The starting design was a helical minibinder of 93 residues that rested mainly by its first and fourth helices on the target, the quinol monooxygenase YgiN from Bacillales.

Target sequence: MSKYSLLGKFTVQEGKRDTLTDILLKAAESMMNLDECQIYLVNISEVELNTVYVYEVWRDEEAHQASLTLEATQTLIKRAKPIITGMERICTLKTVGGKGV

Starting design: GADLEIKLLFFQYGFGPDSEAVQKIVKKVRENEDSLSEDVFKKILEEVKDDIKEDVREKMEEDGNEEESVEDVLKRQMNLYLAGLNALLKLMQ

The two are predicted to dock like this:
Amino acid sequence: MSKYSLLGKFTVQEGKRDTLTDILLKAAESMMNLDECQIYLVNISEVELNTVYVYEVWRDEEAHQASLTLEATQTLIKRAKPIITGMERICTLKTVGGKGV
Amino acid sequence: GADLEIKLLFFQYGFGPDSEAVQKIVKKVRENEDSLSEDVFKKILEEVKDDIKEDVREKMEEDGNEEESVEDVLKRQMNLYLAGLNALLKLMQ
């Protein structure tokens, strides 16, 4: 059964990437027992110093849409609001299988 | 204000920033910034309902969903939008 996956790009105020990374890793930890979310990876680039990429795999699109109501997501938004300068969906994907899913 | 704009970025990230329905919802929320409430969100969603229904039809066709009615999926999608908007309203400064 295919899954709903997306790659997101978050930009942050200069010097705040480590802060955003910590906020996102705490959200990922809070999702550890959430069956709707299969994968939540926080990624940084050696060349884009004010950017964090998040790769997510969800059971389906509705599960991802509903995630806005999760305490983990609400906490993430509250903590990230002061430092976020941009957000972009790089792509949305249908995950058909693979290692780790 | 700036606080609302960040919240709307998260809303668009969650529901799809390229959706015409999402763009219309965002615009109408912005237009009502001084008086946001669940009742206002319900009104906005009713005003955008035809755009949401079209998105639902297109997605059901792409997914080959013949098991559910358009009306049932639309009702669920409307509830998801409302829940998302209410969650953002609950976020205090």

On binder helix 1, Tyr13 lay against the target's strands and hydrogen bonded to its Glu56, Phe10 covered target Ile77 and Met87, and Asp3, Ile6 and Lys7 gathered around target Lys81. Helix 4 ran along a helical stretch of the target, from a salt bridge between binder Arg76 and target Glu62 to the packing of binder Leu91 against target Gln74 and Ile77. All structures and outcomes here were predicted by computer, with no experimental test.

Each variant was compared with its parent, the best design up to that point. The first, R76P+Q77L+A87Q, was far inferior by the score. In the parent, these helix 4 positions supplied the salt bridge to target Glu62, a hydrogen bond to Gln65 and packing against Thr69. The variant could not be placed reliably on the target. Proline removes the charge and tends to disrupt a helix, and a leucine side chain cannot hydrogen bond, so there were several plausible causes.

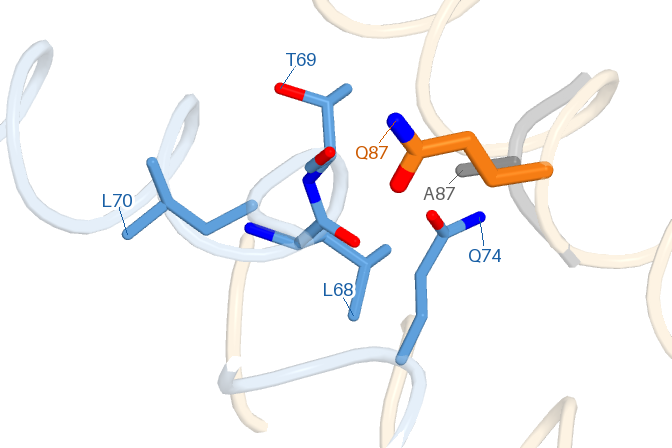
A87Q, with the variant laid onto its parent's pose, is shown near target Leu68, Thr69, Leu70 and Gln74, with the old side chain gray, the new one orange and the target residues blue. In every panel, a dashed line is a polar contact in that particular model; the text goes by what most predictions agree on, which may be fewer bonds.

With F10V+L80I+L88I, predicted affinity was much lower, and no dependable binding arrangement emerged. Binder Phe10 had covered target Ile77 and Met87, while Leu80 had met target Glu62 and Ala66, and Leu88 target Leu68. Valine has less reach than phenylalanine, and all the replacements branch at the beta carbon, which helices tend to disfavor. Either effect may have contributed.

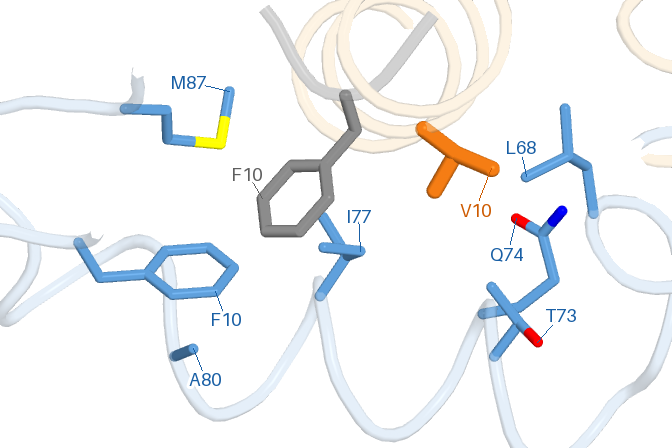
Binder mutation F10V is shown among target residues including Phe10, Leu68, Ile77 and Met87.

Q12K+G14F was superior by the score and became the parent. Binder Gly14, on helix 1, had offered only backbone hydrogen bonds, to target His64 and Arg89. Phenylalanine kept the bond to Arg89 and exchanged the other for packing against His64, Leu68 and Thr73, while the neighboring binder Phe15 also reached Leu68. Position 12 had no lasting target contact in either form. Filling the space beside the glycine was therefore the likelier explanation, although the mutations were not tested separately.

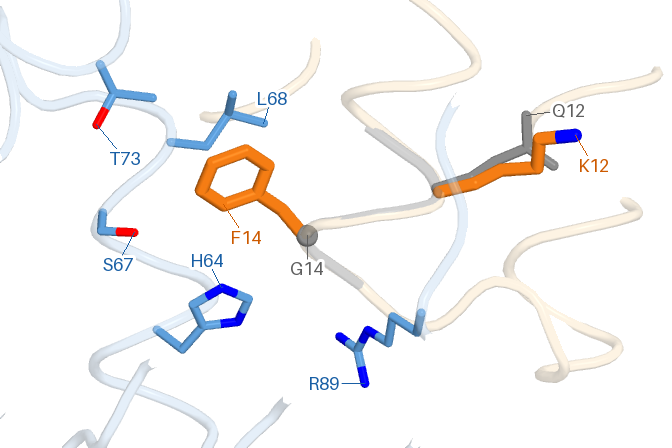
G14F and Q12K are shown with target His64, Ser67, Leu68, Thr73 and Arg89.

On that parent, K7A+Q77E+A87Q gave lower predicted affinity. Ala7 removed a positive charge from beside target Lys81, but gave up the packing there too. Binder Glu77 still hydrogen bonded to target Gln65, and Gln87 added a bond to the backbone of target Thr69 and packing against Gln74. Meanwhile, binder Phe14 lost its backbone bond to target Arg89. The added polar contact apparently did not repay the losses.

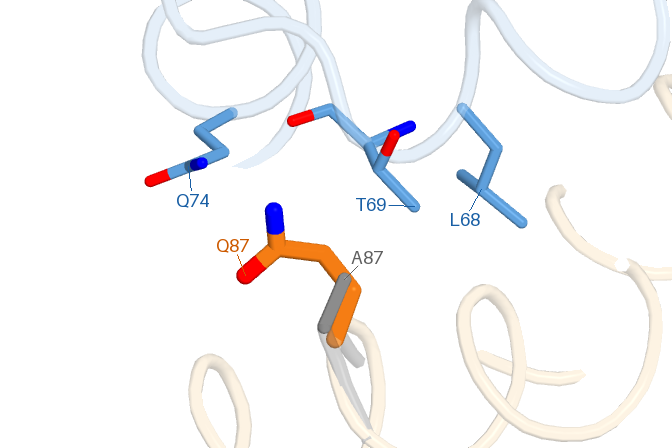
A87Q is shown beside target Leu68, Thr69 and Gln74.

Predicted affinity was higher for K7L+L9M+A21G, and these mutations were carried forward. Binder Leu7 kept the packing against target Lys81 without the like charge. A lysine has a long hydrocarbon stem, and leucine may have suited it by preserving a contact that alanine had lost. Binder Met9 lay against target Met87, as leucine had, and position 21 on helix 2 stayed out of the interface.

Some contacts went away: binder Phe14 and Pro17 lost their backbone bond and packing, respectively, with target Arg89, and binder Phe15 left target Leu68. Relief of repulsion was a reasonable reading of the gain, but the credit belonged to the set.

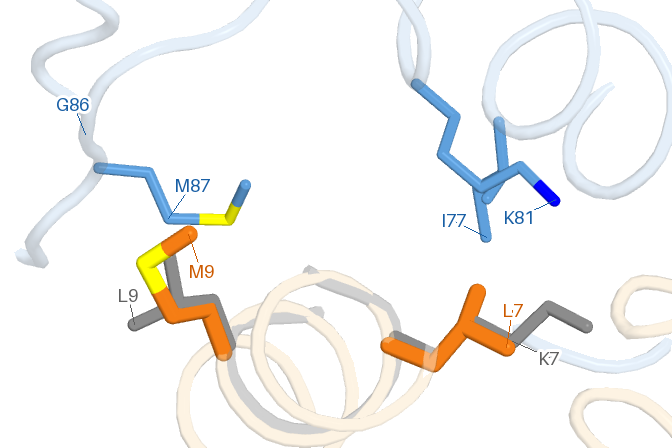
L9M and K7L are shown with target Ile77, Lys81, Gly86 and Met87.

A2K+A83G was about level with this new parent by the score. Binder position 2 made no persistent contact with either side chain, and position 83 only grazed target Thr69 with or without its methyl group. The parent was kept.

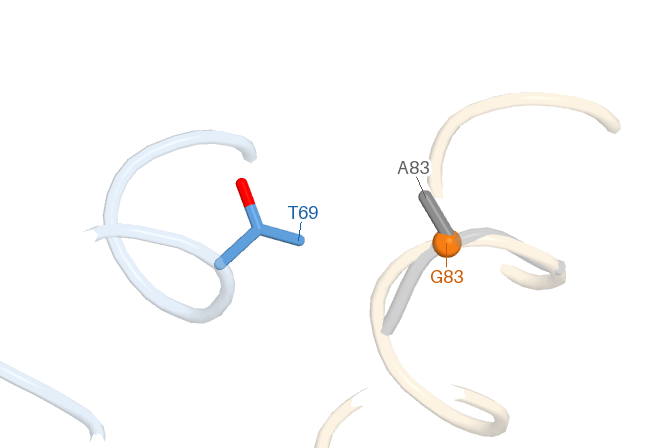
A83G is shown next to target Thr69.

D18E+E20K+K75Q left predicted affinity essentially unchanged. The longer Glu18, in the binder loop after helix 1, just brushed target Arg89. Binder positions 20 and 75 did not engage the target, which probably explained why altering their charges mattered so little.

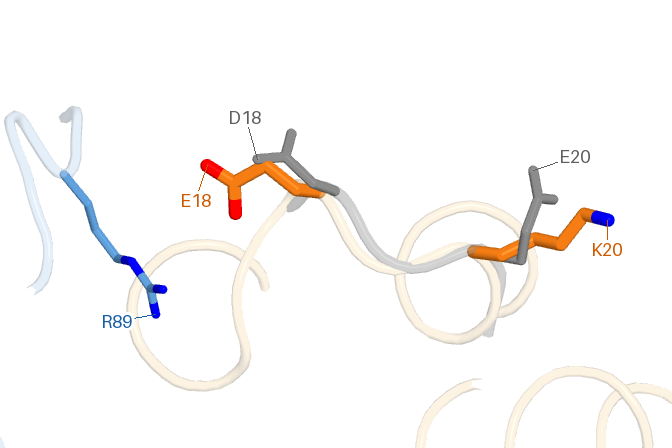
D18E and E20K are shown with target Arg89.

For G1S+D18E+A83G, the score was about the same as the parent's. Neither the binder's first residue nor Glu18 held a contact, and Gly83 remained at the fringe of target Thr69. The faint approach of Glu18 to target Arg89 did not recur here.

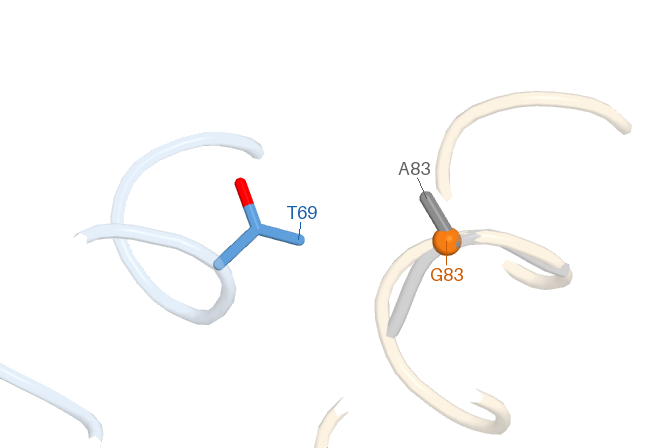
A83G is shown with target Thr69.

D18E+A83G+L88I made no appreciable difference to predicted affinity. Binder Ile88 only skimmed target Leu68, where leucine had packed against it, but binder Phe15 regained contact with that same residue, perhaps in compensation. Positions 18 and 83 contributed little before or after.

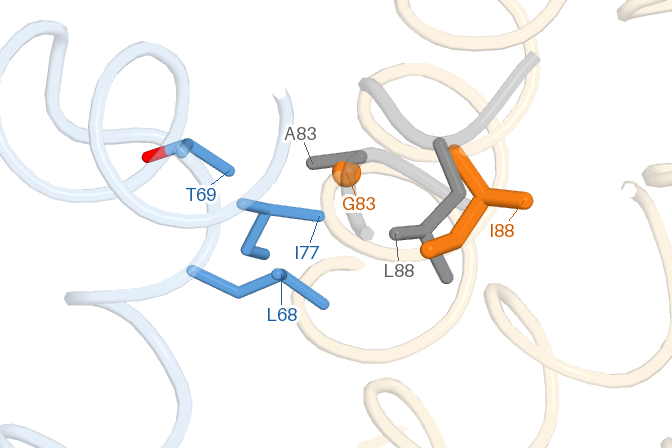
L88I and A83G are shown near target Leu68, Thr69 and Ile77.

By the score, Y13T+F15R was far inferior. Binder Tyr13 had spread across target Leu6, Gly8, Phe10, Met87, Glu88 and Arg89 while hydrogen bonding to Glu56. The small threonine packed only against Met87 and made a backbone bond to Arg89. Binder Arg15 kept the contact with target Gln65 and formed a salt bridge with Glu61, and some new packing appeared elsewhere. These gains did not rescue the variant. Lost coverage of the strands was a likely cost, though replacing the ring at position 15 could also have hurt.

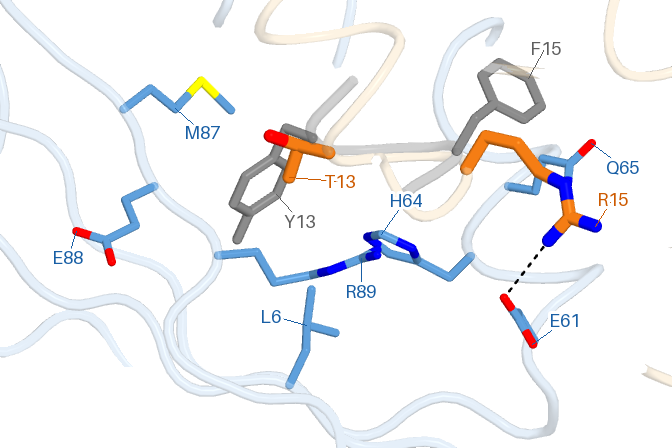
Y13T and F15R are shown with target residues including Leu6, Glu61, Gln65, Met87 and Arg89.

P17A+G84M+L91Q had much lower predicted affinity. Binder Leu91 had nestled against target Gln74, Ile77 and Lys78, with a backbone hydrogen bond to Lys81. Glutamine hydrogen bonded to Gln74 and stayed against Lys78, but lost Ile77 and Lys81. Binder Met84 packed against target Leu68, Ala17 lost the proline's slight touch on target Arg89, and Leu80 no longer packed against target Glu62. A polar group at position 91 may have suited the hydrophobic patch poorly, or the added bulk at 84 may have shifted helix 4.

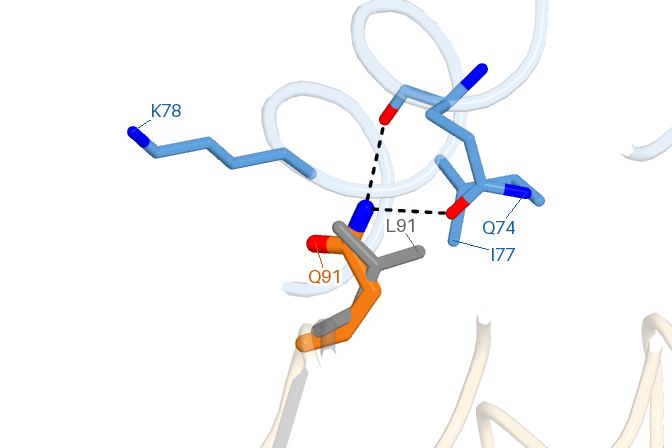
L91Q is shown beside target Gln74, Ile77 and Lys78.

D63E+E66D+L88I roughly matched the parent by the score. Glu63 on binder helix 3 brought a negative charge near target Glu61, while the loop residue Asp66 stayed clear. This time binder Ile88 did pack against target Leu68, as did Phe15, and Pro17 returned to target Arg89. Small gains and a small repulsion may have canceled.

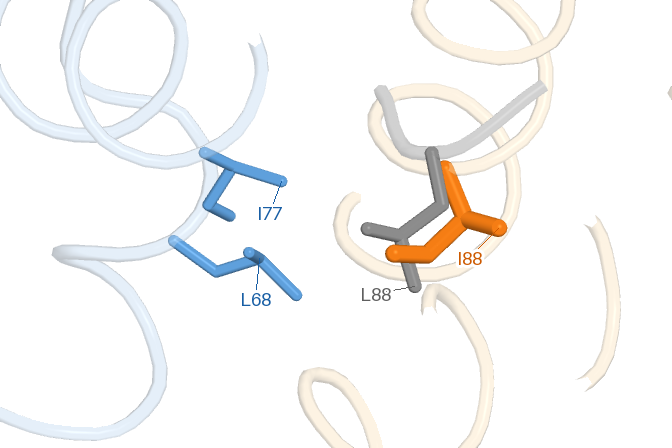
L88I is shown with target Leu68 and Ile77.

With Y13I+F14Y+G16D, predicted affinity hardly moved. Binder Ile13 lost the tyrosine's contacts with target Leu6, Gly8, Phe10 and Glu56, but held Met87, Glu88 and Arg89 and added a backbone bond to Arg89. Binder Tyr14 packed as phenylalanine had, Asp16 formed a salt bridge with target Arg89, and binder Phe10 reached the target's own Phe10. Tyrosine at 13 was thus replaceable in this setting. Isoleucine preserved more packing than threonine had, and the salt bridge may have covered the remaining loss.

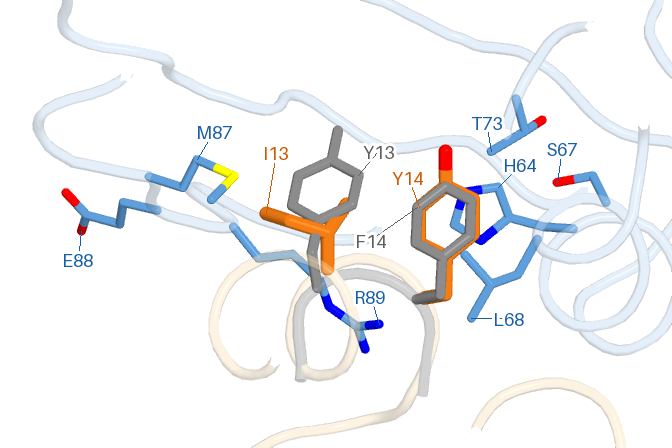
Y13I and F14Y are shown with target residues including His64, Leu68, Thr73, Met87, Glu88 and Arg89.

D18E+E58K was neither superior nor inferior by the score. Here binder Glu18 formed a salt bridge with target Arg89, while position 58 remained outside the interface. An exposed ion pair competes with water, which might explain why it brought no clear benefit.

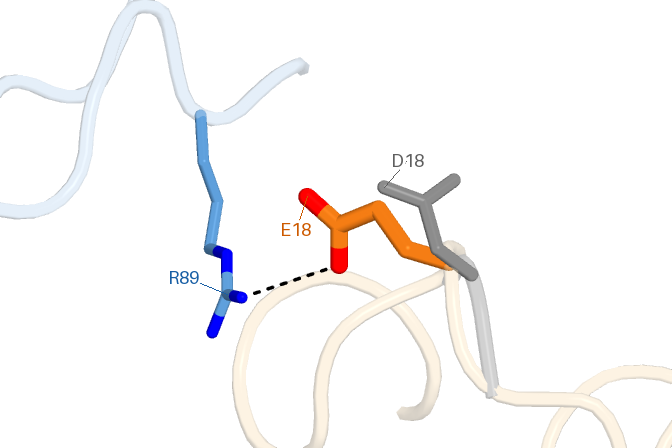
D18E is shown beside target Arg89.

The predicted affinity of V22T+D63E stayed close to the parent's. Binder position 22 had no regular contact before or after, Glu63 again approached the like charge of target Glu61, and Pro17 packed against target Arg89. These peripheral changes seemed to carry little net weight.

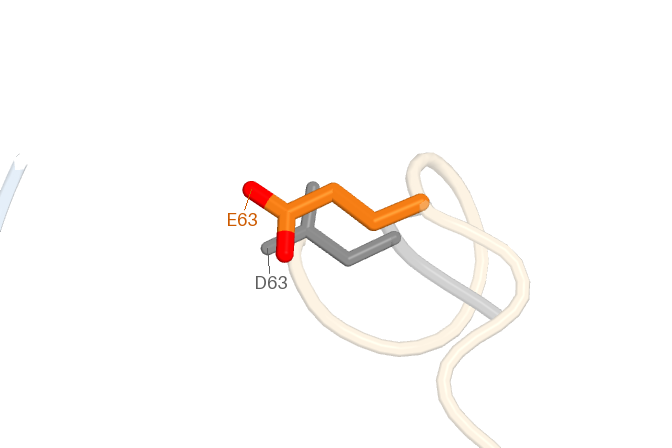
D63E is shown with no target residue near enough to be drawn.

F14M+L80A+L88I was inferior by the score. Binder Met14 packed against target His64 and Leu68 and made backbone bonds to His64 and Arg89, but lost Thr73. Binder Ala80 gave up target Glu62 and Ala66 for a glancing contact with Gln65, while Ile88 stayed on target Leu68. Since L88I had been tolerated in other variants of this parent, lost packing at 14 or 80 was the more probable cause.

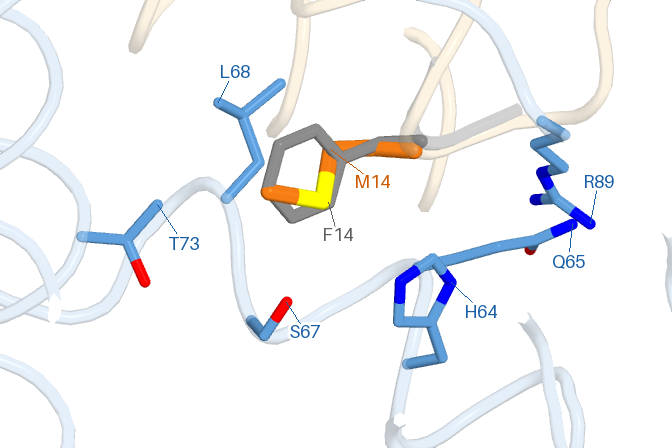
F14M is shown with target His64, Gln65, Ser67, Leu68, Thr73 and Arg89.

The best design overall therefore carried K7L+L9M+Q12K+G14F+A21G. It was far superior to the starting design by the score, and its interface was predicted with confidence.

Final design: GADLEILLMFFKYFFGPDSEGVQKIVKKVRENEDSLSEDVFKKILEEVKDDIKEDVREKMEEDGNEEESVEDVLKRQMNLYLAGLNALLKLMQ

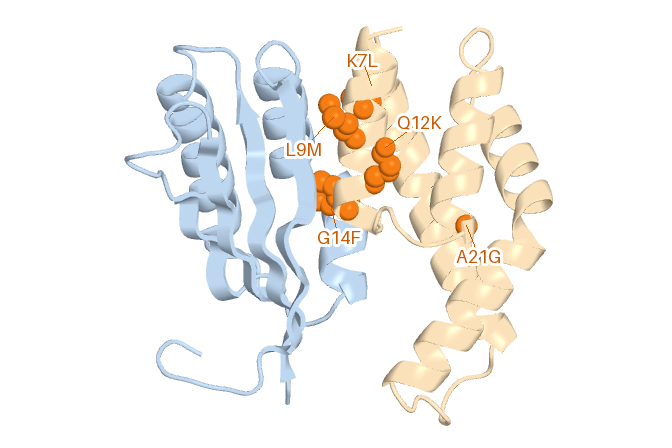
The whole final complex is shown with the target pale blue, the binder pale orange and the side chains that differ from the start as orange spheres.

Against this target, the predictions favored broad hydrophobic packing from binder helices 1 and 4. On helix 1, that meant an aromatic ring at 14 against target His64, Leu68 and Thr73, phenylalanines at 10 and 15, and a substantial side chain at 13 over the strands, either tyrosine or, with accompanying changes, isoleucine. Around target Lys81, the favored arrangement was an uncharged Leu7 beside Ile6 and the acidic Asp3, with binder Met9 on target Met87. On helix 4, it was leucines at 80 and 91, leucine or isoleucine at 88, a small Ala87, and Arg76 and Gln77 as polar partners for target Glu62 and Gln65.

The predictions disfavored combinations that shrank these packing residues markedly, made position 91 polar while enlarging 84, or put proline into helix 4, although no mutation was tested alone. Extra salt bridges and hydrogen bonds around the rim brought no clear rise in predicted affinity, so the better prospect lay in filling open space while preserving the packing already there.